Editing a minibinder against glutathione transferase

Target, glutathione transferase: MKLYGSTTSPFVRRIRIVLASIDHEFLNLQIFSGADRELLASRNPTLKVPCLEDGSEIIFDSRIIYNYLADKYQYEPLTWEAENQLTLIDAANDSFVQLLLLKRSDFDIAQEKLYFNLQSERIEGVLTSLSNQINRGLFSGWNYPEICLYSLVDWVLFRELHDMQDYPELLWFYEKHQNKIEVTATDPRT

Starting binder, 64 residues: SLLDRAIKKIYEFVKREGTEKLSLKGYKLYIAQKKLKRAIDAGDEERTKEMRKERAAALKDLLS

A model of the two together, with the target as the first chain:
Amino acid sequence: MKLYGSTTSPFVRRIRIVLASIDHEFLNLQIFSGADRELLASRNPTLKVPCLEDGSEIIFDSRIIYNYLADKYQYEPLTWEAENQLTLIDAANDSFVQLLLLKRSDFDIAQEKLYFNLQSERIEGVLTSLSNQINRGLFSGWNYPEICLYSLVDWVLFRELHDMQDYPELLWFYEKHQNKIEVTATDPRT
Amino acid sequence: SLLDRAIKKIYEFVKREGTEKLSLKGYKLYIAQKKLKRAIDAGDEERTKEMRKERAAALKDLLS
């Protein structure tokens, strides 16, 4: 199996953690330019990572990749609650990516614009919802939803995308898991 | 005071065990105290008032 990715992508990190005990090759690509971008485009027309190659199979979406691996290795199916948790995590993660890319494209994302305000409103609503779930005792294990939540929170801290002081539940969750071997091995800072 | 003893116990626990060993309720009190100290050090009186309320709520939750 080959995983096409980036060491700084939270979506890639989810799959790297899932694959931590499984034989695979990780290809750390420069996805915005050069031969690496051309290689990625030849496998995945969306130009996104992660992308998984397993023999003749090409799978390109972290959520689809997880479902593929779960079927291949006979993991327990995700519950509907877990699928909704992934939907929340992905919504916040995608909104953060949109704002980061706009900032990198020289837009002033602090301006009062409909698109910027919508992304910020979604982020606040989702982070609040996830915090409330932690208060109710959800996210108590280390299954795929927790892996995705950890990857989101650490990436937000790494990129300095949001002040997390108002989400102590998310910070508590983050600190609880930060010393796991598969977490330290995939740290975007190293 | 009860608050002062709770804060002291949490800080001693963190020094010994680290924040990752705190319960969620203990962690919330710890963070509220750190936010309050930052607000005081910045001279932000309105933020200081708000952080005192947050700390009081976190203590009440921990003891419930």
């Amino acid at each position: 199996m080959k995983l096409y990715g980036s060491t700084t992508s939270p979506f890639v990190r989810r799959i790297r953690i899932v694959l931590a005990s499984i034989d695979h090759e990780f290809l750390n690509l420069q996805i915005f330019s050069g031969a690496d971008r051309e290689l990625l485009a030849s496998r995945n027309p969306t130009l996104k990572v992660p992308c998984l190659e397993d023999g003749s199979e090409i799978i390109f979406d972290s959520r689809i990749i997880y479902n593929y691996l779960a079927d291949k290795y006979q993991y327990e199916p995700l519950t509907w609650e877990a699928e909704n948790q992934l939907t929340l995590i992905d919504a916040a993660n995608d909104s953060f990516v949109q704002l980061l890319l706009l900032k990198r494209s020289d837009f002033d994302i602090a301006q009062e614009k409909l698109y910027f305000n919508l992304q910020s409103e979604r982020i606040e609503g989702v982070l609040t919802s996830l915090s409330n779930q932690i208060n109710r005792g959800l996210f108590s294990g280390w299954n795929y939803p927790e892996i995705c939540l950890y990857s989101l929170v650490d990436w937000v801290l790494f990129r300095e995308l949001h002040d997390m002081q108002d989400y102590p539940e998310l910070l508590w969750f983050y600190e609880k898991h930060q010393n796991k071997i598969e977490v330290t091995a995939t740290d975007p800072r190293t | 005071s009860l608050l002062d003893r709770a804060i002291k116990k949490i800080y001693e626990f963190v020094k010994r065990e680290g924040t990752e060993k705190l319960s969620l309720k203990g962690y919330k009190l710890y963070i509220a105290q750190k936010k309050l100290k930052r607000a005081i050090d910045a001279g932000d009186e309105e933020r200081t008032k708000e952080m005192r309320k947050e700390r009081a709520a976190a203590l009440k939750d921990l003891l419930s």

The target's site consists of helical residues I134, N135, Q165, D166, P168, E169, L171, W172, E175 and K176, plus loop residues D163 and N179. The binder, whose residues are all numbered 64 or below, meets it mainly through its second helix and the preceding loop. Every structure and outcome here is computed rather than measured. Each variant is compared with the parent sequence, the best design so far.

1. Problem: If we introduce Y27→V/R38→P, should we expect the binder to improve? Solution: No, expect a steep decline. In the parent's second helix, Y27 lies against target P168, L171, W172 and E175 and hydrogen-bonds to E175, while R38 hydrogen-bonds to Q165. The variant has no reliable modelled placement. Valine probably covers too little surface, and proline may distort the helix.

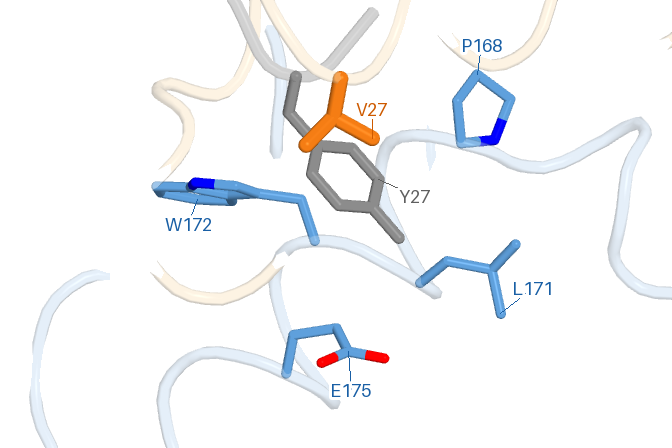
Y27→V beside target P168, L171, W172 and E175, with the old side chain gray, the new one orange and the target blue. Only one of the repeated predictions is pictured each time, with dashes for its possible hydrogen bonds; the description keeps to bonds found in a majority of the models.

2. Problem: What does T19→P/K35→R do to complex formation? Solution: It is predicted to be disfavoured. Loop residue T19 loses its hydrogen bond to target E175, which proline only grazes. On the second helix, K35's salt bridge with D166 gives way to arginine touching Q165 and hydrogen-bonding to its backbone. Either loss could matter in this setting.

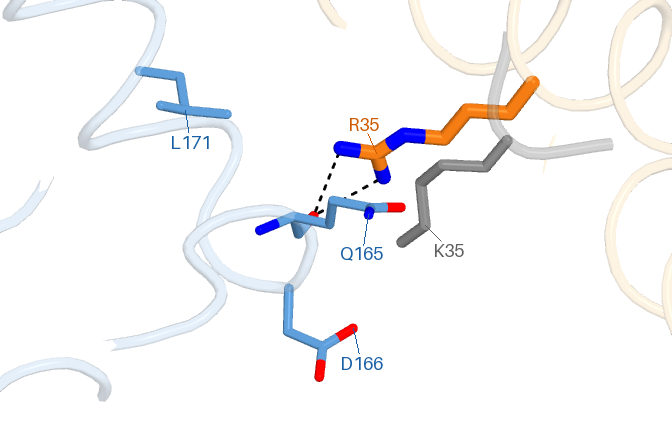
K35→R near target Q165, D166 and L171.

3. Problem: Is Y27→F/K28→M/K35→Y predicted to strengthen or weaken binding? Solution: To weaken it greatly, leaving no dependable pose. Parent K28, on the second helix, hydrogen-bonds to target N135, touches P168 and pairs with E169. The edits remove Y27's hydroxyl and two positive charges facing acidic residues, a plausible combined cause.

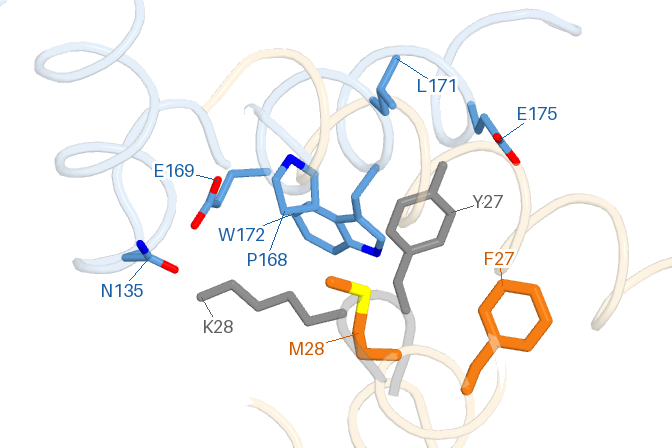
Y27→F/K28→M laid onto the parent's pose, near target N135, P168, E169, L171, W172 and E175.

4. Problem: Would E20→W/L24→T be a stronger or weaker candidate? Solution: Much weaker, the prediction suggests, with no settled placement. In the parent, loop residue E20 rests against target E175, and helical L24 nestles among I134, E169 and W172. Threonine may underfill that space, or tryptophan may crowd the loop.

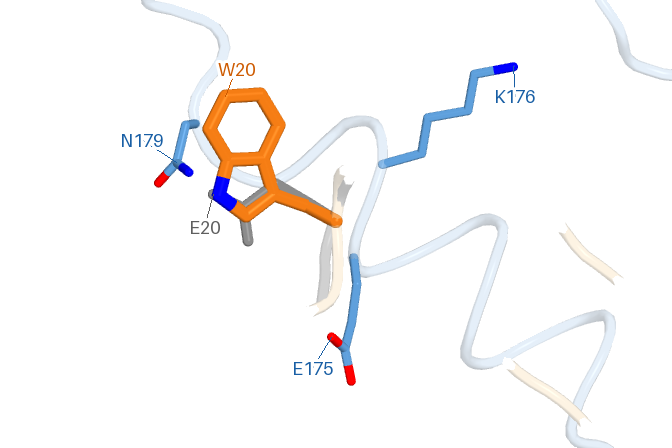
E20→W laid onto the parent's pose, near target E175, K176 and N179.

5. Problem: Would L22→M/K28→R strengthen the binder's grip? Solution: No, predicted binding stays roughly where it was. Loop position 22 hydrogen-bonds to target W172 through its backbone, which methionine preserves. Arginine keeps lysine's charge and its contacts with N135, P168 and E169. Elsewhere, R38 gains a salt bridge with D163 and L24 loses touch with I134.

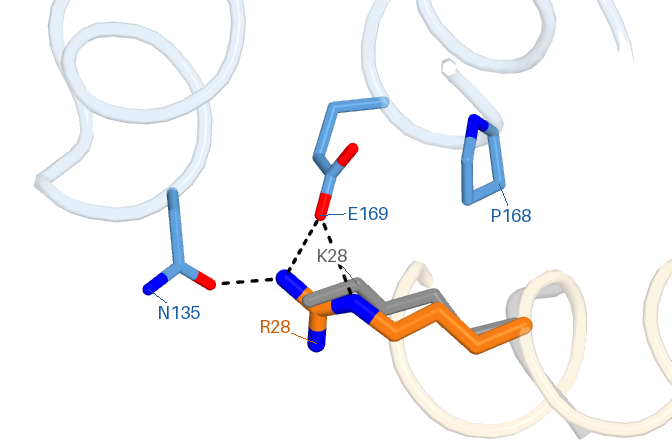
K28→R beside target N135, P168 and E169.

6. Problem: Should we expect Y27→F/R47→Y to improve the binder? Solution: No, expect no meaningful change. Phenylalanine covers the same four target residues without the hydrogen bond to E175, suggesting the ring matters more than the hydroxyl. Position 47, on the third helix, only brushes D166 before and after. R38 loses its bond to Q165.

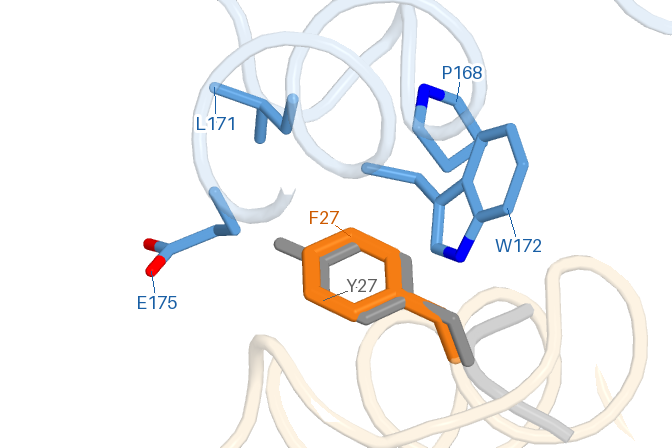
Y27→F against target P168, L171, W172 and E175.

7. Problem: How does L22→M/R38→P/R47→F affect complex formation? Solution: It is predicted to be strongly disfavoured, and the binder cannot be placed reliably. Methionine preserved the W172 bond earlier, and parent R47 hardly reaches D166. Suspicion falls on proline, which cannot replace R38's bond to Q165 and suits helices poorly, though it is not tested alone.

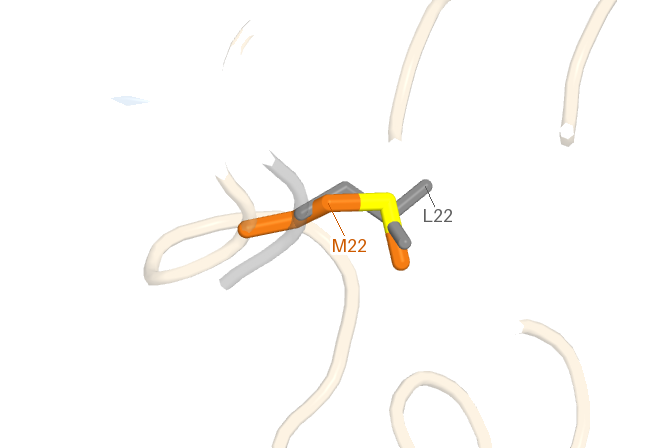
L22→M, with no target residue close enough to be drawn.

8. Problem: Is S23→L/Y27→F/K35→Q predicted to strengthen or weaken binding? Solution: To weaken it sharply, with no trustworthy pose. Loop residue S23 only skims target W172 in the parent, and F27 was tolerated earlier. Glutamine cannot form K35's salt bridge with D166, and leucine may unsettle the start of the second helix.

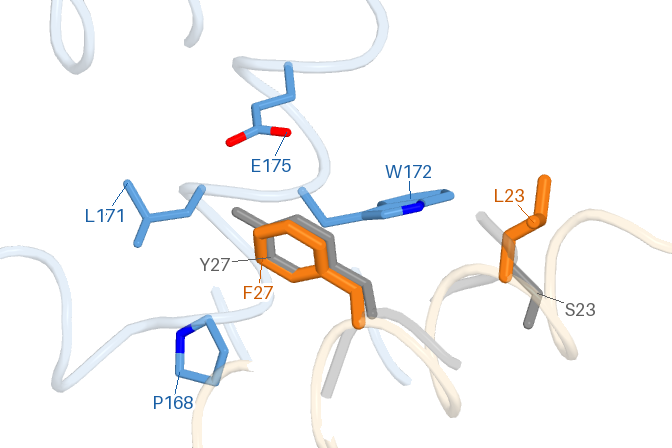
S23→L/Y27→F near target P168, L171, W172 and E175.

9. Problem: Would L22→M/S23→D be a stronger or weaker candidate? Solution: Stronger, by prediction, and it becomes the parent sequence. Position 22 keeps its backbone bond to target W172, and position 23 still only grazes that residue, so the contacts do not explain the gain. Aspartate often stabilizes the start of a helix and may do so here.

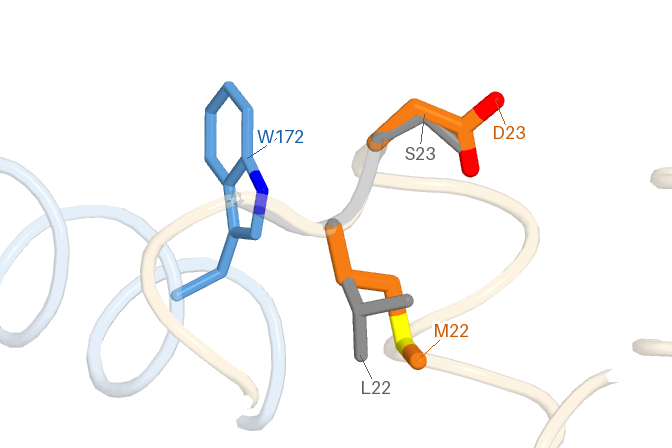
L22→M/S23→D beside target W172.

10. Problem: Would L24→Y/I31→Y strengthen the grip? Solution: No, the predicted grip is far weaker and the placement uncertain. Parent L24 fits against target I134, E169 and W172, while I31, two helical turns along, rests on P168. Bulky rings may not fit where these smaller nonpolar side chains sit.

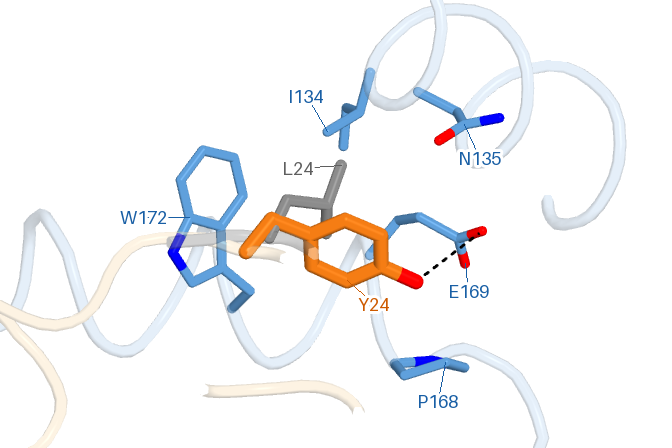
L24→Y near target I134, N135, P168, E169 and W172.

11. Problem: If we introduce T19→P/G26→A, should we expect improvement? Solution: Yes, improvement is expected, and both edits are carried forward. Proline trades T19's hydrogen bond for close contact with target E175. Position 26 has no steady target contact either way, but alanine may firm up the second helix. I31 gains contact with Q165, while L24 leaves I134 and K35 loses a bond to Q165's backbone. Proline's earlier showing suggests its effect depends on context.

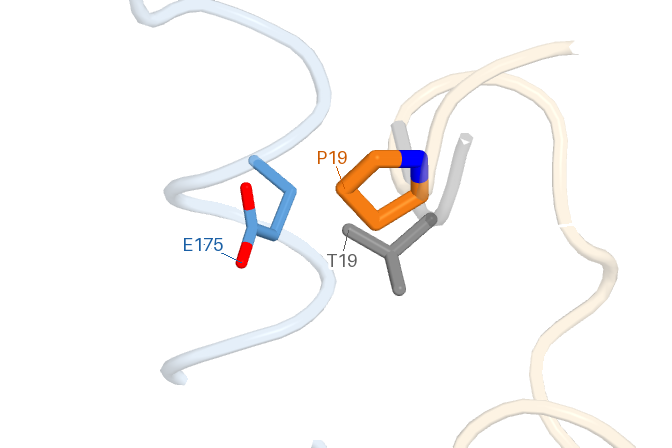
T19→P beside target E175.

12. Problem: What does Y11→F/K35→R/A56→Q do to complex formation? Solution: It is predicted to be favoured, giving a new parent sequence. Arginine keeps K35's contact with target Q165 and salt bridge with D166, and adds a hydrogen bond to Q165's backbone. In variant 2 it lacked that bridge, which may explain the difference. Positions 11 and 56, on the first and third helices, make no steady target contact but could contribute through the fold.

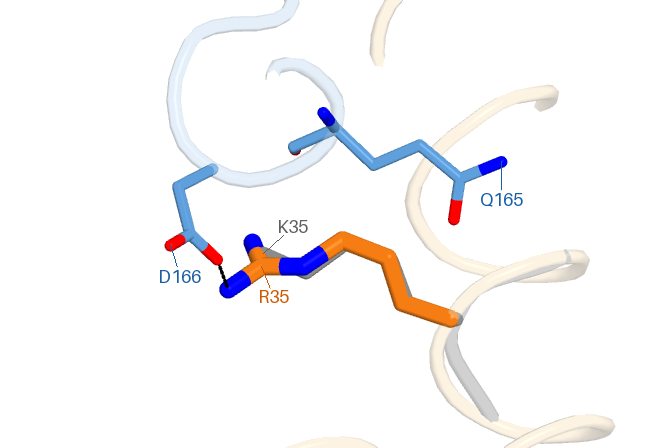
K35→R beside target Q165 and D166.

13. Problem: Is E20→S/R38→Q/R47→E predicted to strengthen or weaken binding? Solution: To weaken it greatly. By now, R38 and R47 form salt bridges with target D163 and D166, and both vanish, although glutamine still bonds to Q165. Serine only brushes E175, K176 and N179. Y27 loses its P168 contact and E175 bond, and I31 leaves Q165. Removing positive charge beside an acidic patch is a likely contributor.

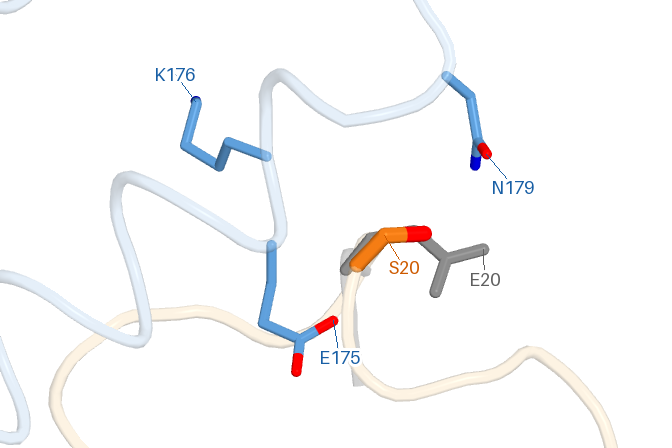
E20→S near target E175, K176 and N179.

14. Problem: Would Y27→V/R38→G be a stronger or weaker candidate? Solution: Far weaker in the model, with no credible placement. Valine lacks the ring that spans target P168, L171, W172 and E175. Glycine cannot make R38's links to D163 and Q165 and may loosen the helix. Their effects cannot be separated.

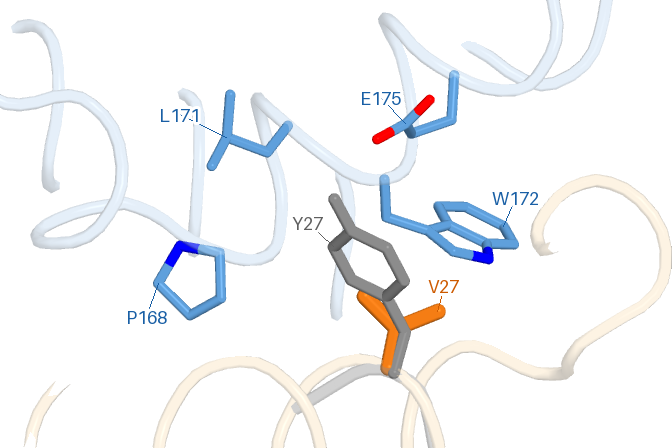
Y27→V laid onto the parent's pose, near target P168, L171, W172 and E175.

15. Problem: Would E20→H/L24→Q strengthen the grip? Solution: No, the predicted grip is much weaker, and no pose is convincing. Histidine replaces the glutamate lying against target E175, and polar glutamine replaces the leucine beside I134, E169 and W172. Lost nonpolar contact is a plausible cause, though histidine may share responsibility.

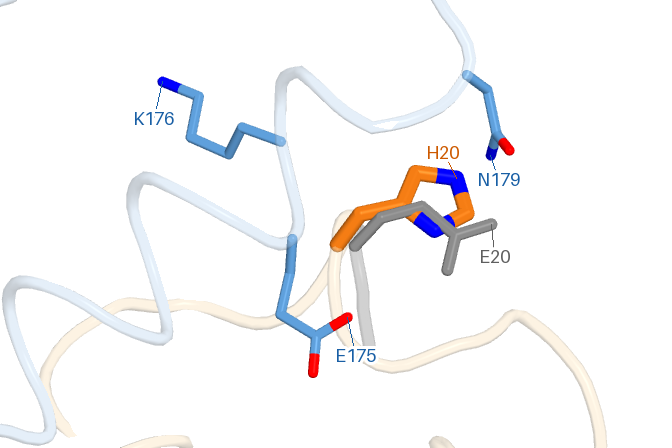
E20→H laid onto the parent's pose, near target E175, K176 and N179.

The best design is variant 12, carrying Y11→F/T19→P/L22→M/S23→D/G26→A/K35→R/A56→Q. It is predicted to bind far better than the start, with a confidently modelled interface.

Final binder: SLLDRAIKKIFEFVKREGPEKMDLKAYKLYIAQKRLKRAIDAGDEERTKEMRKERQAALKDLLS

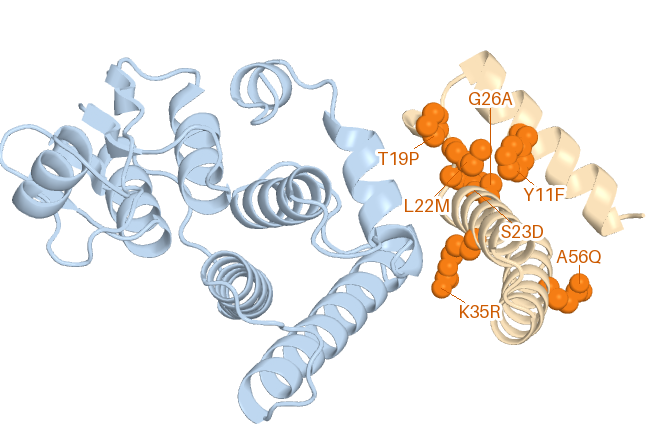
The final complex, with the target pale blue, the binder pale orange and side chains that differ from the start as orange spheres.

For this target, the predictions favor a helix with a nonpolar core contact flanked by positive charge. Binder position 27 suits an aromatic ring across target P168, L171, W172 and E175, supported by leucine at 24 and isoleucine at 31. Lysine or arginine at 28 serves N135 and E169, and arginines at 35, 38 and 47 meet the patch formed by D163, Q165 and D166. In the loop, the best design places P19 and E20 against E175 and bonds to W172 through the backbone at 22, followed by aspartate at 23 and helix-friendly alanine at 26.

The predictions argue against valine at 27, polar or bulky replacements at 24, a large ring at 31, proline or glycine at 38, and stripping positive charge from 28, 35 or 38. Every variant combines edits, so these preferences remain inferences about individual positions.